Side-chain chemistry of a minibinder against acetyl-CoA decarbonylase/synthase subunit epsilon 1

A surface rich in lysine and arginine poses a double problem for a binder. These side chains end in positive charges that need water or polar partners, yet their long carbon stems can also lie against nonpolar groups. The site considered here, on subunit epsilon 1 of the acetyl-CoA decarbonylase/synthase complex from Archaeoglobus fulgidus, mixed such residues with hydrophobic side chains and exposed backbone, mostly in helices and loops.

Target sequence: MMEMAVAKEEKFPTAKRFDIADIQVSREATAVKPKVVANMIKRAKRPLLVTGGQLLKDEKLVEFAVKFAEKGIPIAATAGSSKPLIERGIKPVSKTYTLHQITQFLQDEEFQGFDGNGNYDTVIFLGFLPYYLSRMLSSLKHFSKITTIAIDEFYQPHAKFSFTNLTKDRELYYSMLQEVLDNL

Starting minibinder, 87 residues: QSELEEALKAADLSPLEFLRRLLAATSSPEEYRVARKMMQTLEEDGFAKYENAPADSAADILMAIIFSLDDEDYEIFLRLAKRFFSQ

In silico complex, binder last:
């Protein structure tokens, strides 16, 4: 029933208990299917994948990041995630920075990319704890024009686009990552 | 992508109203088919729940609909949109 009936139906999230007219309301991320994510990446002028420390704790995330790199997407690796990527023959586009440092680069209007060819227009995030990433996504939403896409298992309301919450079905989460790759 | 997002925000239209105007601006059967497909996506995928969303949320919903199009339909949309926003 639910799985067969266009499995994208979701309730518009209500972030606050207070009367919404009394609170400055931030735009919350639009939940998107893997095909939409893939098309956003394919049609981006300057896509970037930023990887985080959860790659050190889940080898399947490393495998997915390698596949994204093999599709030609540059990787900025944070929090030691560069090591498992380098071990598999993938060279990150930058030296290892913190997510905070990456965020500062991305929102600087003078930033010319890690390769000197201009700043990024679409940035995808994989392998982060939700609270740390949420703070950085909020900063990017307020201080940049970058299309941010969160592809962790946790819905990220401060991204522009995010997967829905997938924490109850790890195999579904991995299959959604694979579906993004299959449509690249 | 940034340019398209800025144009959608500047239009300051709900997703439904934007797509209605886009549909009215079509000048060929292929443009009409793509605009109708986008309208169906709004209605079928539950995006209609966001009819009262702020204008900048409308832009993100429309971007998601646009990026749901396969490559052929996306190119048709881009030609239609270029004409639409140049008026």

All structures and effects on binding described here were computed, and none was observed in an experiment. Each variant carried one or more replacements in the incumbent, the best binder up to that point, and was judged against it.

1. F67M changed a residue in the binder's fourth helix, where Phe67 lay against target Asn39, Met40 and Arg43 and made a backbone hydrogen bond to Asn39. The predicted effect was positive, and the variant became the incumbent. Met67 kept the same partners while the binder shifted, bringing its Met63 onto target Phe161 and parting its Gln1 from target Thr122. A flexible thioether may have fitted this helical patch more easily than a bulky phenyl ring.

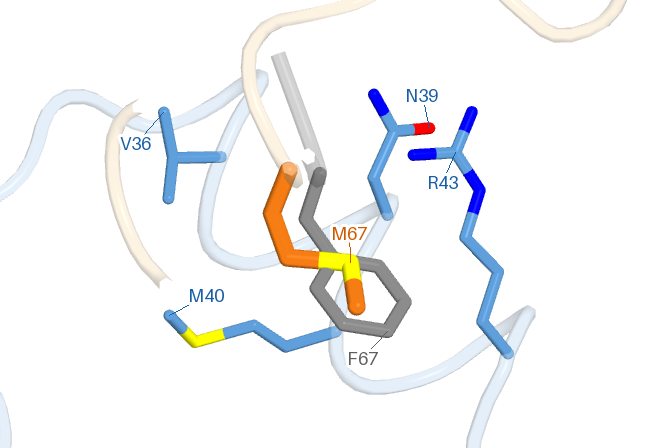
F67M beside target Val36, Asn39, Met40 and Arg43, with the old side chain in gray, the new one in orange and target residues in blue. Throughout, dashed lines are the polar contacts of just the one model drawn; only those that persist from model to model count as bonds in the text.

2. E6T/D56F/L69Y replaced binder Glu6 and Asp56, which grazed target Lys145 and Arg27 respectively, and loop residue Leu69, whose backbone bonded to target Asn39 and Arg43. The result was a large predicted loss. Thr6 had no lasting partner, Phe56 leaned on Arg27, and Tyr69 kept the backbone bonds. The binder moved, finding contacts elsewhere but losing its Met63 packing and the salt bridge from its Asp71 to target Lys42. Removing acids near a basic surface may have contributed, although no replacement was tested alone.

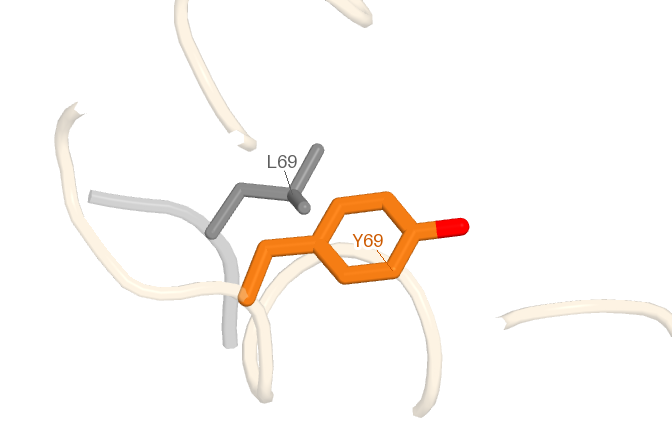
L69Y, with no target residue near enough to be drawn.

3. M67Q put an amide in place of the binder methionine that rested on target Asn39, Met40 and Arg43. It was predicted to be harmful. Gln67 still met Asn39 and Met40 but exchanged packing against Arg43 for a hydrogen bond, while binder Met63 left target Phe161 and contacts formed at target Asp22 and Val25. The new bond perhaps failed to repay the cost of taking a flexible amide out of water.

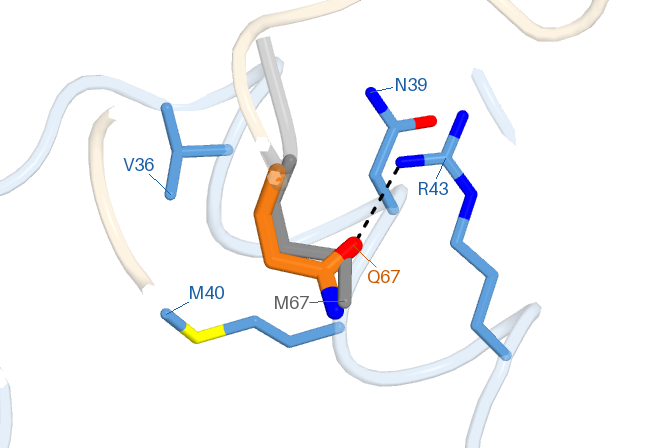
M67Q with target Val36, Asn39, Met40 and Arg43.

4. Q1Y/Y50F/Y74W altered binder Gln1, then hydrogen-bonded to the backbone of target Arg43; Tyr50, which had no regular partner; and Tyr74, which lay against that same arginine. The predicted effect was negative. Tyr1 settled against target Met40, Arg43 and Ala44 and bonded to Thr122 and the Met40 backbone. Phe50 stayed free, and Trp74 remained on Arg43. Binder Lys9 also approached target Arg27, a possible source of repulsion, but the contacts gave no clear explanation.

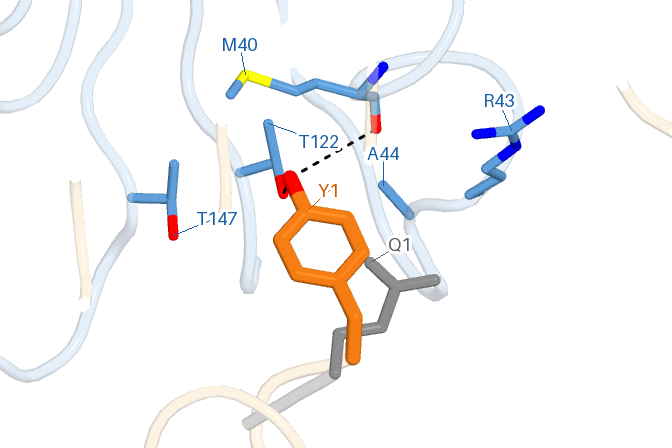
Q1Y among target Met40, Arg43, Ala44, Thr122 and Thr147.

5. K49F replaced a binder loop lysine that only brushed target Met4. It was predicted to be harmless but offered no advantage, so it was not kept. In a shifted pose, Phe49 lay across target Ala31, Val32, Lys33 and Val36, and binder Tyr50 also reached Ala31. Covering more surface evidently did not guarantee a better prediction.

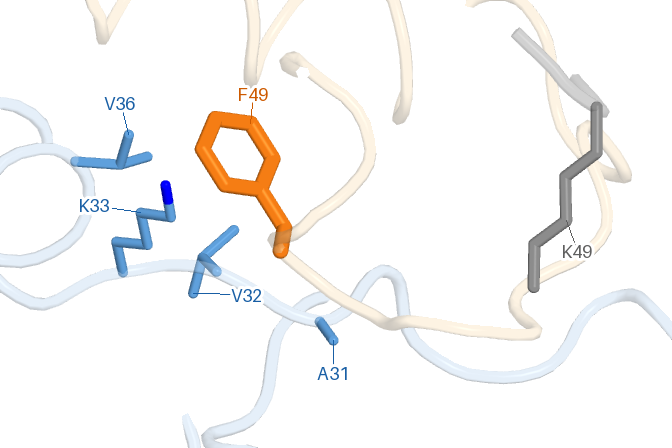
K49F with target Ala31, Val32, Lys33 and Val36, the old binder overlaid on the new pose.

6. M67H placed an imidazole where binder Met67 contacted target Asn39, Met40 and Arg43. The predicted effect was neutral, and the incumbent stayed. His67 kept the backbone bond to Asn39, rested on Met40 and Arg43, and hydrogen-bonded to the latter, as the binder shifted to meet target Asp22 and Val25. Unlike glutamine, histidine added a polar bond while still packing against the arginine, which may explain why it matched methionine.

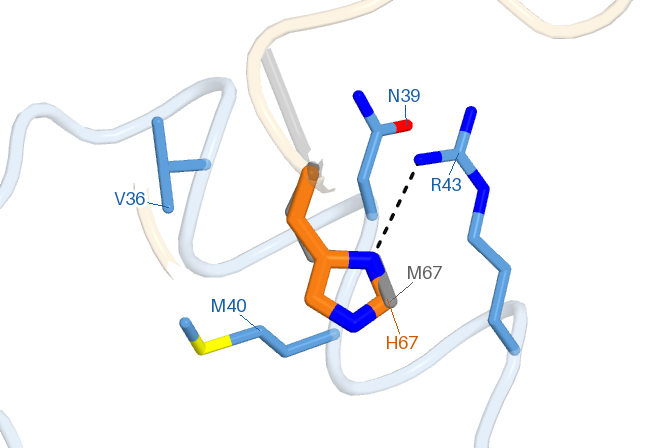
M67H with target Val36, Asn39, Met40 and Arg43.

7. D60E lengthened an acid in the binder's fourth helix that sat against target Phe161. A predicted loss followed. Glu60 reached target Arg27, Lys160 and Phe161 and formed a salt bridge with Arg27, but binder Met63 lost Phe161 and binder Asp71 lost target Lys42. Exposed ion pairs are often worth little, and the new ones, including binder Lys49 with target Glu10, probably did not make up for the disturbance.

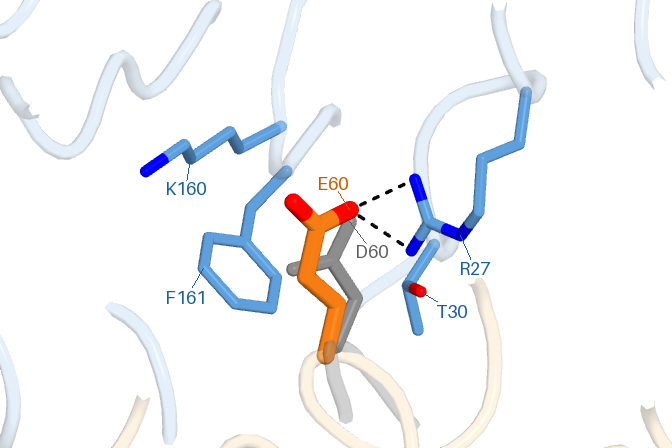
D60E with target Arg27, Thr30, Lys160 and Phe161.

8. F47Y/S57K/M67H changed binder Phe47, a loop residue lying on target Thr30; Ser57, in the fourth helix just within reach of target Arg27; and Met67, on target Asn39, Met40 and Arg43. This brought a predicted gain, and all three replacements entered the incumbent. Tyr47 stayed on Thr30 and hydrogen-bonded to the backbone of target Ala31. Lys57 ran along target Ser26 and bonded to Thr30 and the Glu28 backbone, while His67 again bonded to Arg43. Since M67H alone had been neutral, the gain plausibly came from supplying donors to the target loop, though the shares of Tyr47 and Lys57 could not be separated.

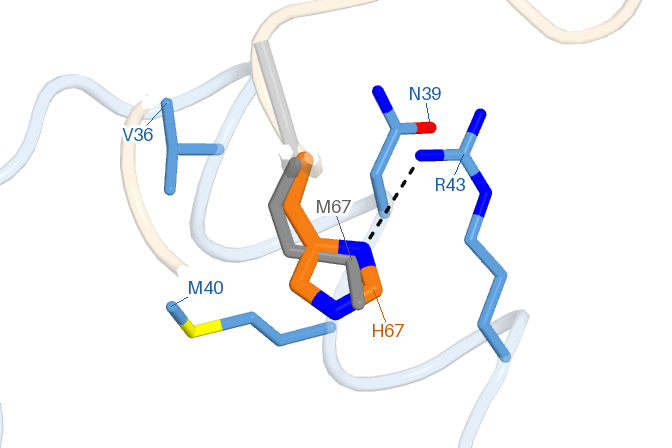
M67H, one of this variant's replacements, beside target Val36, Asn39, Met40 and Arg43.

9. E5H/A35V/H67M replaced binder Glu5, salt-bridged to target Lys160; Ala35, which had no stable target contact; and His67, on target Met40 and Arg43. Neither gain nor loss was predicted, and the incumbent stood. His5 only skimmed Lys160, Val35 remained uninvolved, and Met67 resumed its earlier packing. This suggested that the salt bridge was dispensable, unless the other changes masked its loss.

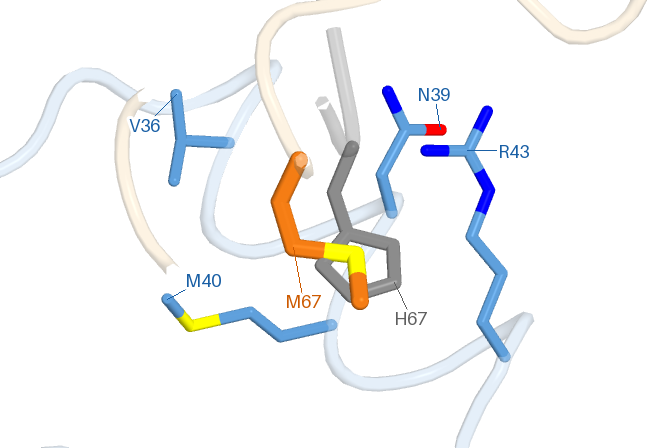
H67M with target Val36, Asn39, Met40 and Arg43.

10. I61N/M63Y/S68Q/Y74Q mainly affected light contacts of the binder's fourth helix: Ile61 with target Thr30, Met63 with target Met40 and Phe161, and Ser68 with target Val36 and Asn39. Binder Tyr74, in the fifth helix, rested on target Arg43. The predicted effect was strongly negative. The complex could not be modelled reliably, so no new contacts could be assigned. Added polarity and bulk may have upset the packing of the fourth helix, but the cause remained unresolved.

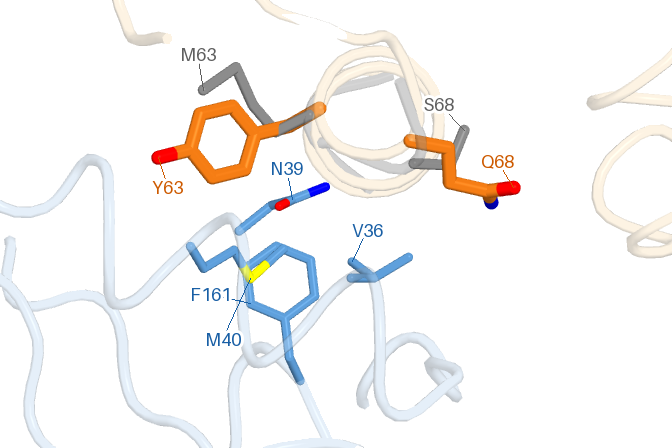
S68Q and M63Y with target Val36, Asn39, Met40 and Phe161.

11. D45E/A64R/D71W changed binder Asp45, paired with target Lys33, and Asp71, paired with target Lys42 and Arg43. Binder Ala64 sat in slight contact with target Thr30, Val32, Val36, Met40 and Phe161. The combination was predicted to be very harmful, and it yielded no trustworthy binding arrangement. Forcing a long cation into a largely nonpolar space and removing an acid from basic partners were both plausible causes.

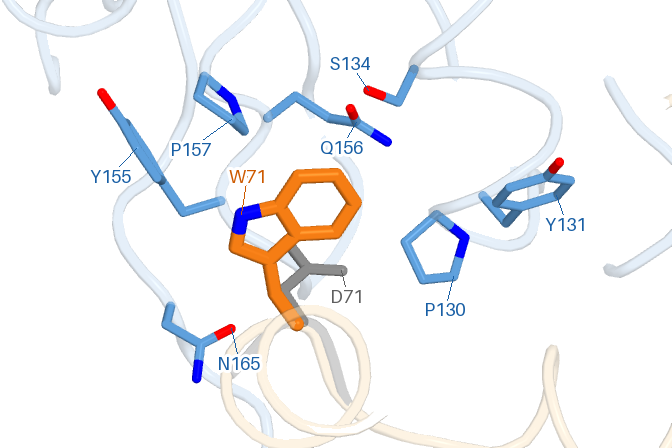
D71W with target Pro130, Tyr131, Ser134, Tyr155, Gln156, Pro157 and Asn165, the old binder overlaid on the new pose.

12. H67D introduced an acid where binder His67 lay against target Met40 and Arg43 and hydrogen-bonded to the arginine. There was a slight predicted loss. Asp67 formed a salt bridge with Arg43 but no longer packed against it, and binder Lys57 slipped off target Ser26. As with glutamine, a polar link seemed an incomplete substitute for close contact along the arginine.

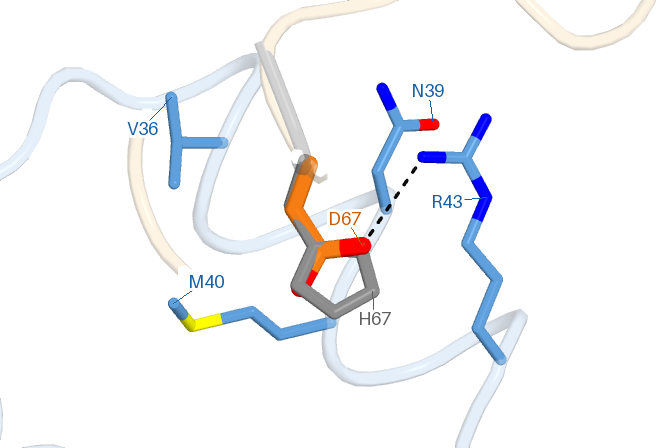
H67D with target Val36, Asn39, Met40 and Arg43.

13. I61Q/M63W/H67Y revisited the fourth helix, where binder Ile61 grazed target Thr30, Met63 grazed target Met40 and Phe161, and His67 engaged target Met40 and Arg43. The predicted loss was large. Gln61 and Trp63 made only marginal contact, and Tyr67 packed without the hydrogen bond to Arg43. Farther away, binder Tyr47 lost its bond to target Ala31, and binder Lys57 lost its hold on target Ser26 and Thr30. The larger rings or the new amide may have unseated the binder from that loop.

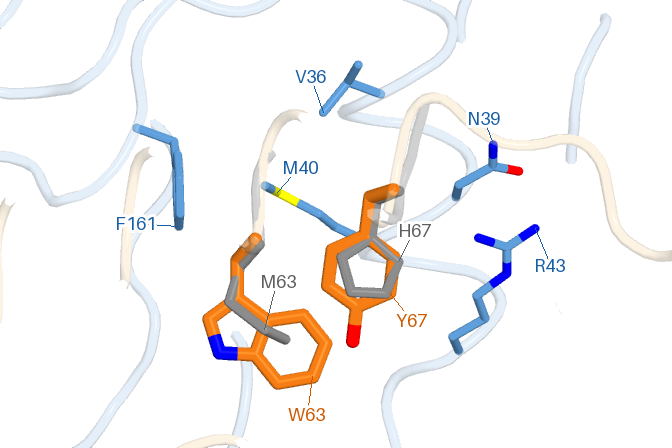
H67Y and M63W with target Val36, Asn39, Met40, Arg43 and Phe161.

14. D45Y/D60I/H67V/D70E removed the binder acids paired with target Lys33 and Lys160, replaced His67 on target Met40 and Arg43, and lengthened Asp70, which lightly met Arg43. The predicted effect was sharply negative. Tyr45 and Ile60 lay against their lysines without balancing the charges, and Val67 nestled against target Val36, Asn39 and Met40. Glu70 gained a salt bridge to target Lys35, but binder Asp71 lost its bridge to target Lys42. Lost charge pairing was a reasonable explanation, though no single replacement could be blamed.

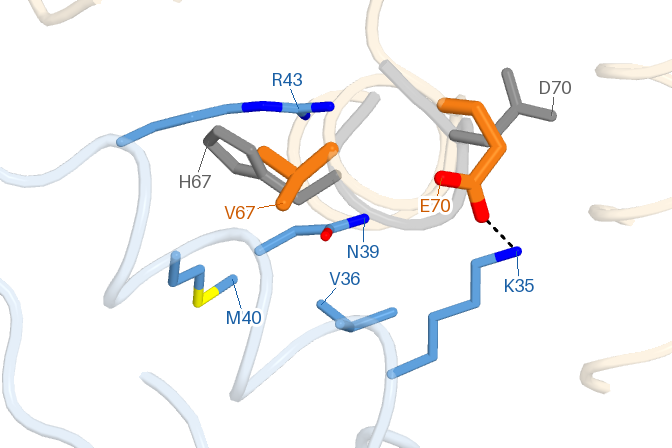
H67V and D70E with target Lys35, Val36, Asn39, Met40 and Arg43.

15. E5Q neutralized the glutamate in the binder's first helix that paired with target Lys160. It was predicted to be harmless, and the incumbent was retained. Gln5 made only glancing contact with target Thr147 and Lys160, while binder Glu43, Ala48 and Lys49 met target Pro13. The bridge again looked optional, perhaps because binder Asp60 also paired with Lys160.

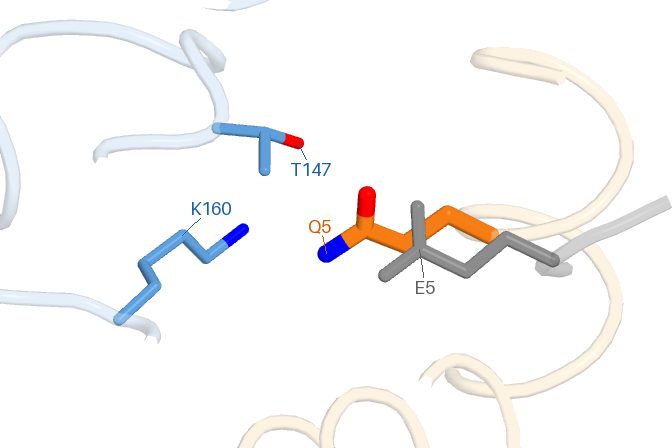
E5Q with target Thr147 and Lys160.

16. Q1S/D56E/I61V/H67M changed binder Gln1 and Ile61, which brushed target Arg43 and Thr30 respectively; Asp56, salt-bridged to target Arg27; and His67, on target Met40 and Arg43. The set was predicted to be slightly helpful and became the incumbent. Ser1 and Glu56 had no persistent partners, Val61 still brushed Thr30, and Met67 covered target Asn39, Met40 and Arg43. These contacts did not account for the small gain, particularly as methionine and histidine had earlier been level.

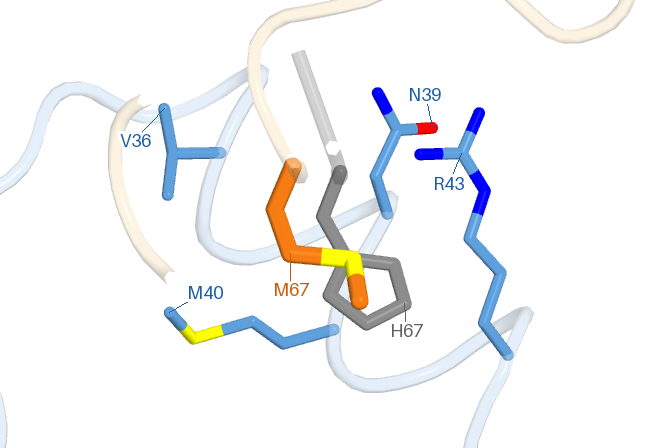
H67M beside target Val36, Asn39, Met40 and Arg43.

17. N52F replaced a binder loop asparagine at the fringe of target Asp22. The predicted effect was negligible, and the replacement was not adopted. Phe52 stayed just as peripheral, although binder Lys49 met target Phe18 and approached target Lys16, and binder Ala64 settled on target Phe161. The ring probably found little to bury itself against.

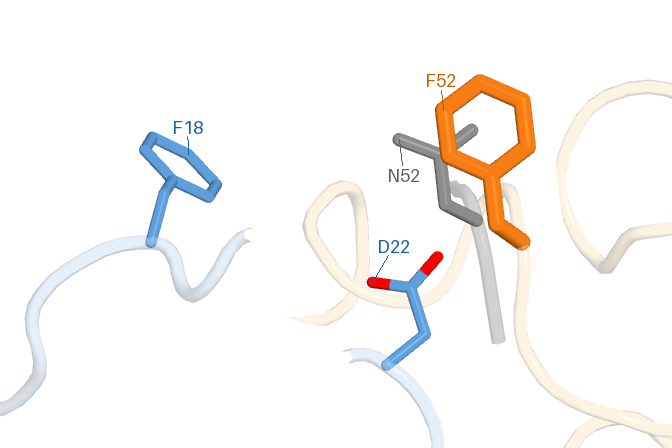
N52F with target Phe18 and Asp22.

The best design overall was variant 16, which differed from the start by Q1S/F47Y/D56E/S57K/I61V/F67M. It represented a large predicted gain over the starting binder, and its interface was modelled with confidence.

Final sequence: SSELEEALKAADLSPLEFLRRLLAATSSPEEYRVARKMMQTLEEDGYAKYENAPAEKAADVLMAIIMSLDDEDYEIFLRLAKRFFSQ

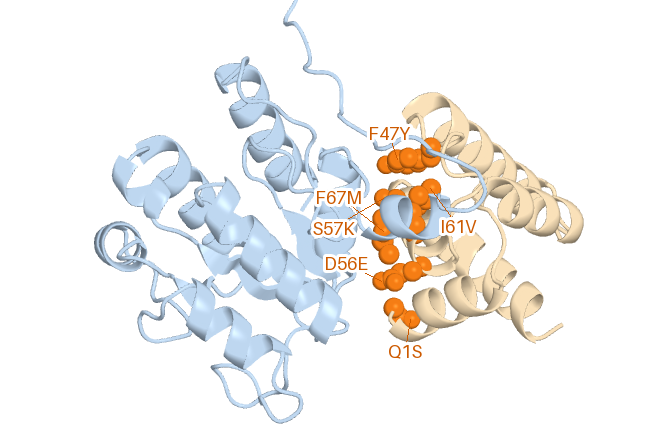
The whole final complex, with the target in pale blue, the binder in pale orange and the side chains that differ from the start as orange spheres.

On the target helix bearing Asn39, Met40 and Arg43, the predictions favored methionine or histidine at binder position 67, both of moderate size and able to lie along the arginine. Phenylalanine, glutamine and, by a small margin, aspartate fared less well. Backbone hydrogen bonds from binder positions 67 and 69, with the ring of Tyr74, completed that patch. Along the target loop from Glu28 to Ala31, the predictions favored hydrogen-bond donors with reach, supplied together by binder Tyr47 and Lys57.

The favored designs also kept short acids at binder positions 45, 60 and 71, facing target Lys33, Lys160 and the Lys42 and Arg43 pair respectively, whereas salt bridges from positions 5 and 56 appeared expendable. The predictions argued against lengthening Asp60. Less certainly, since these changes came only in combinations, they argued against removing the short acids or placing amides at position 61, large rings at 63 or arginine at 64. Added aromatic surface at binder loop positions 49 and 52 brought no predicted benefit.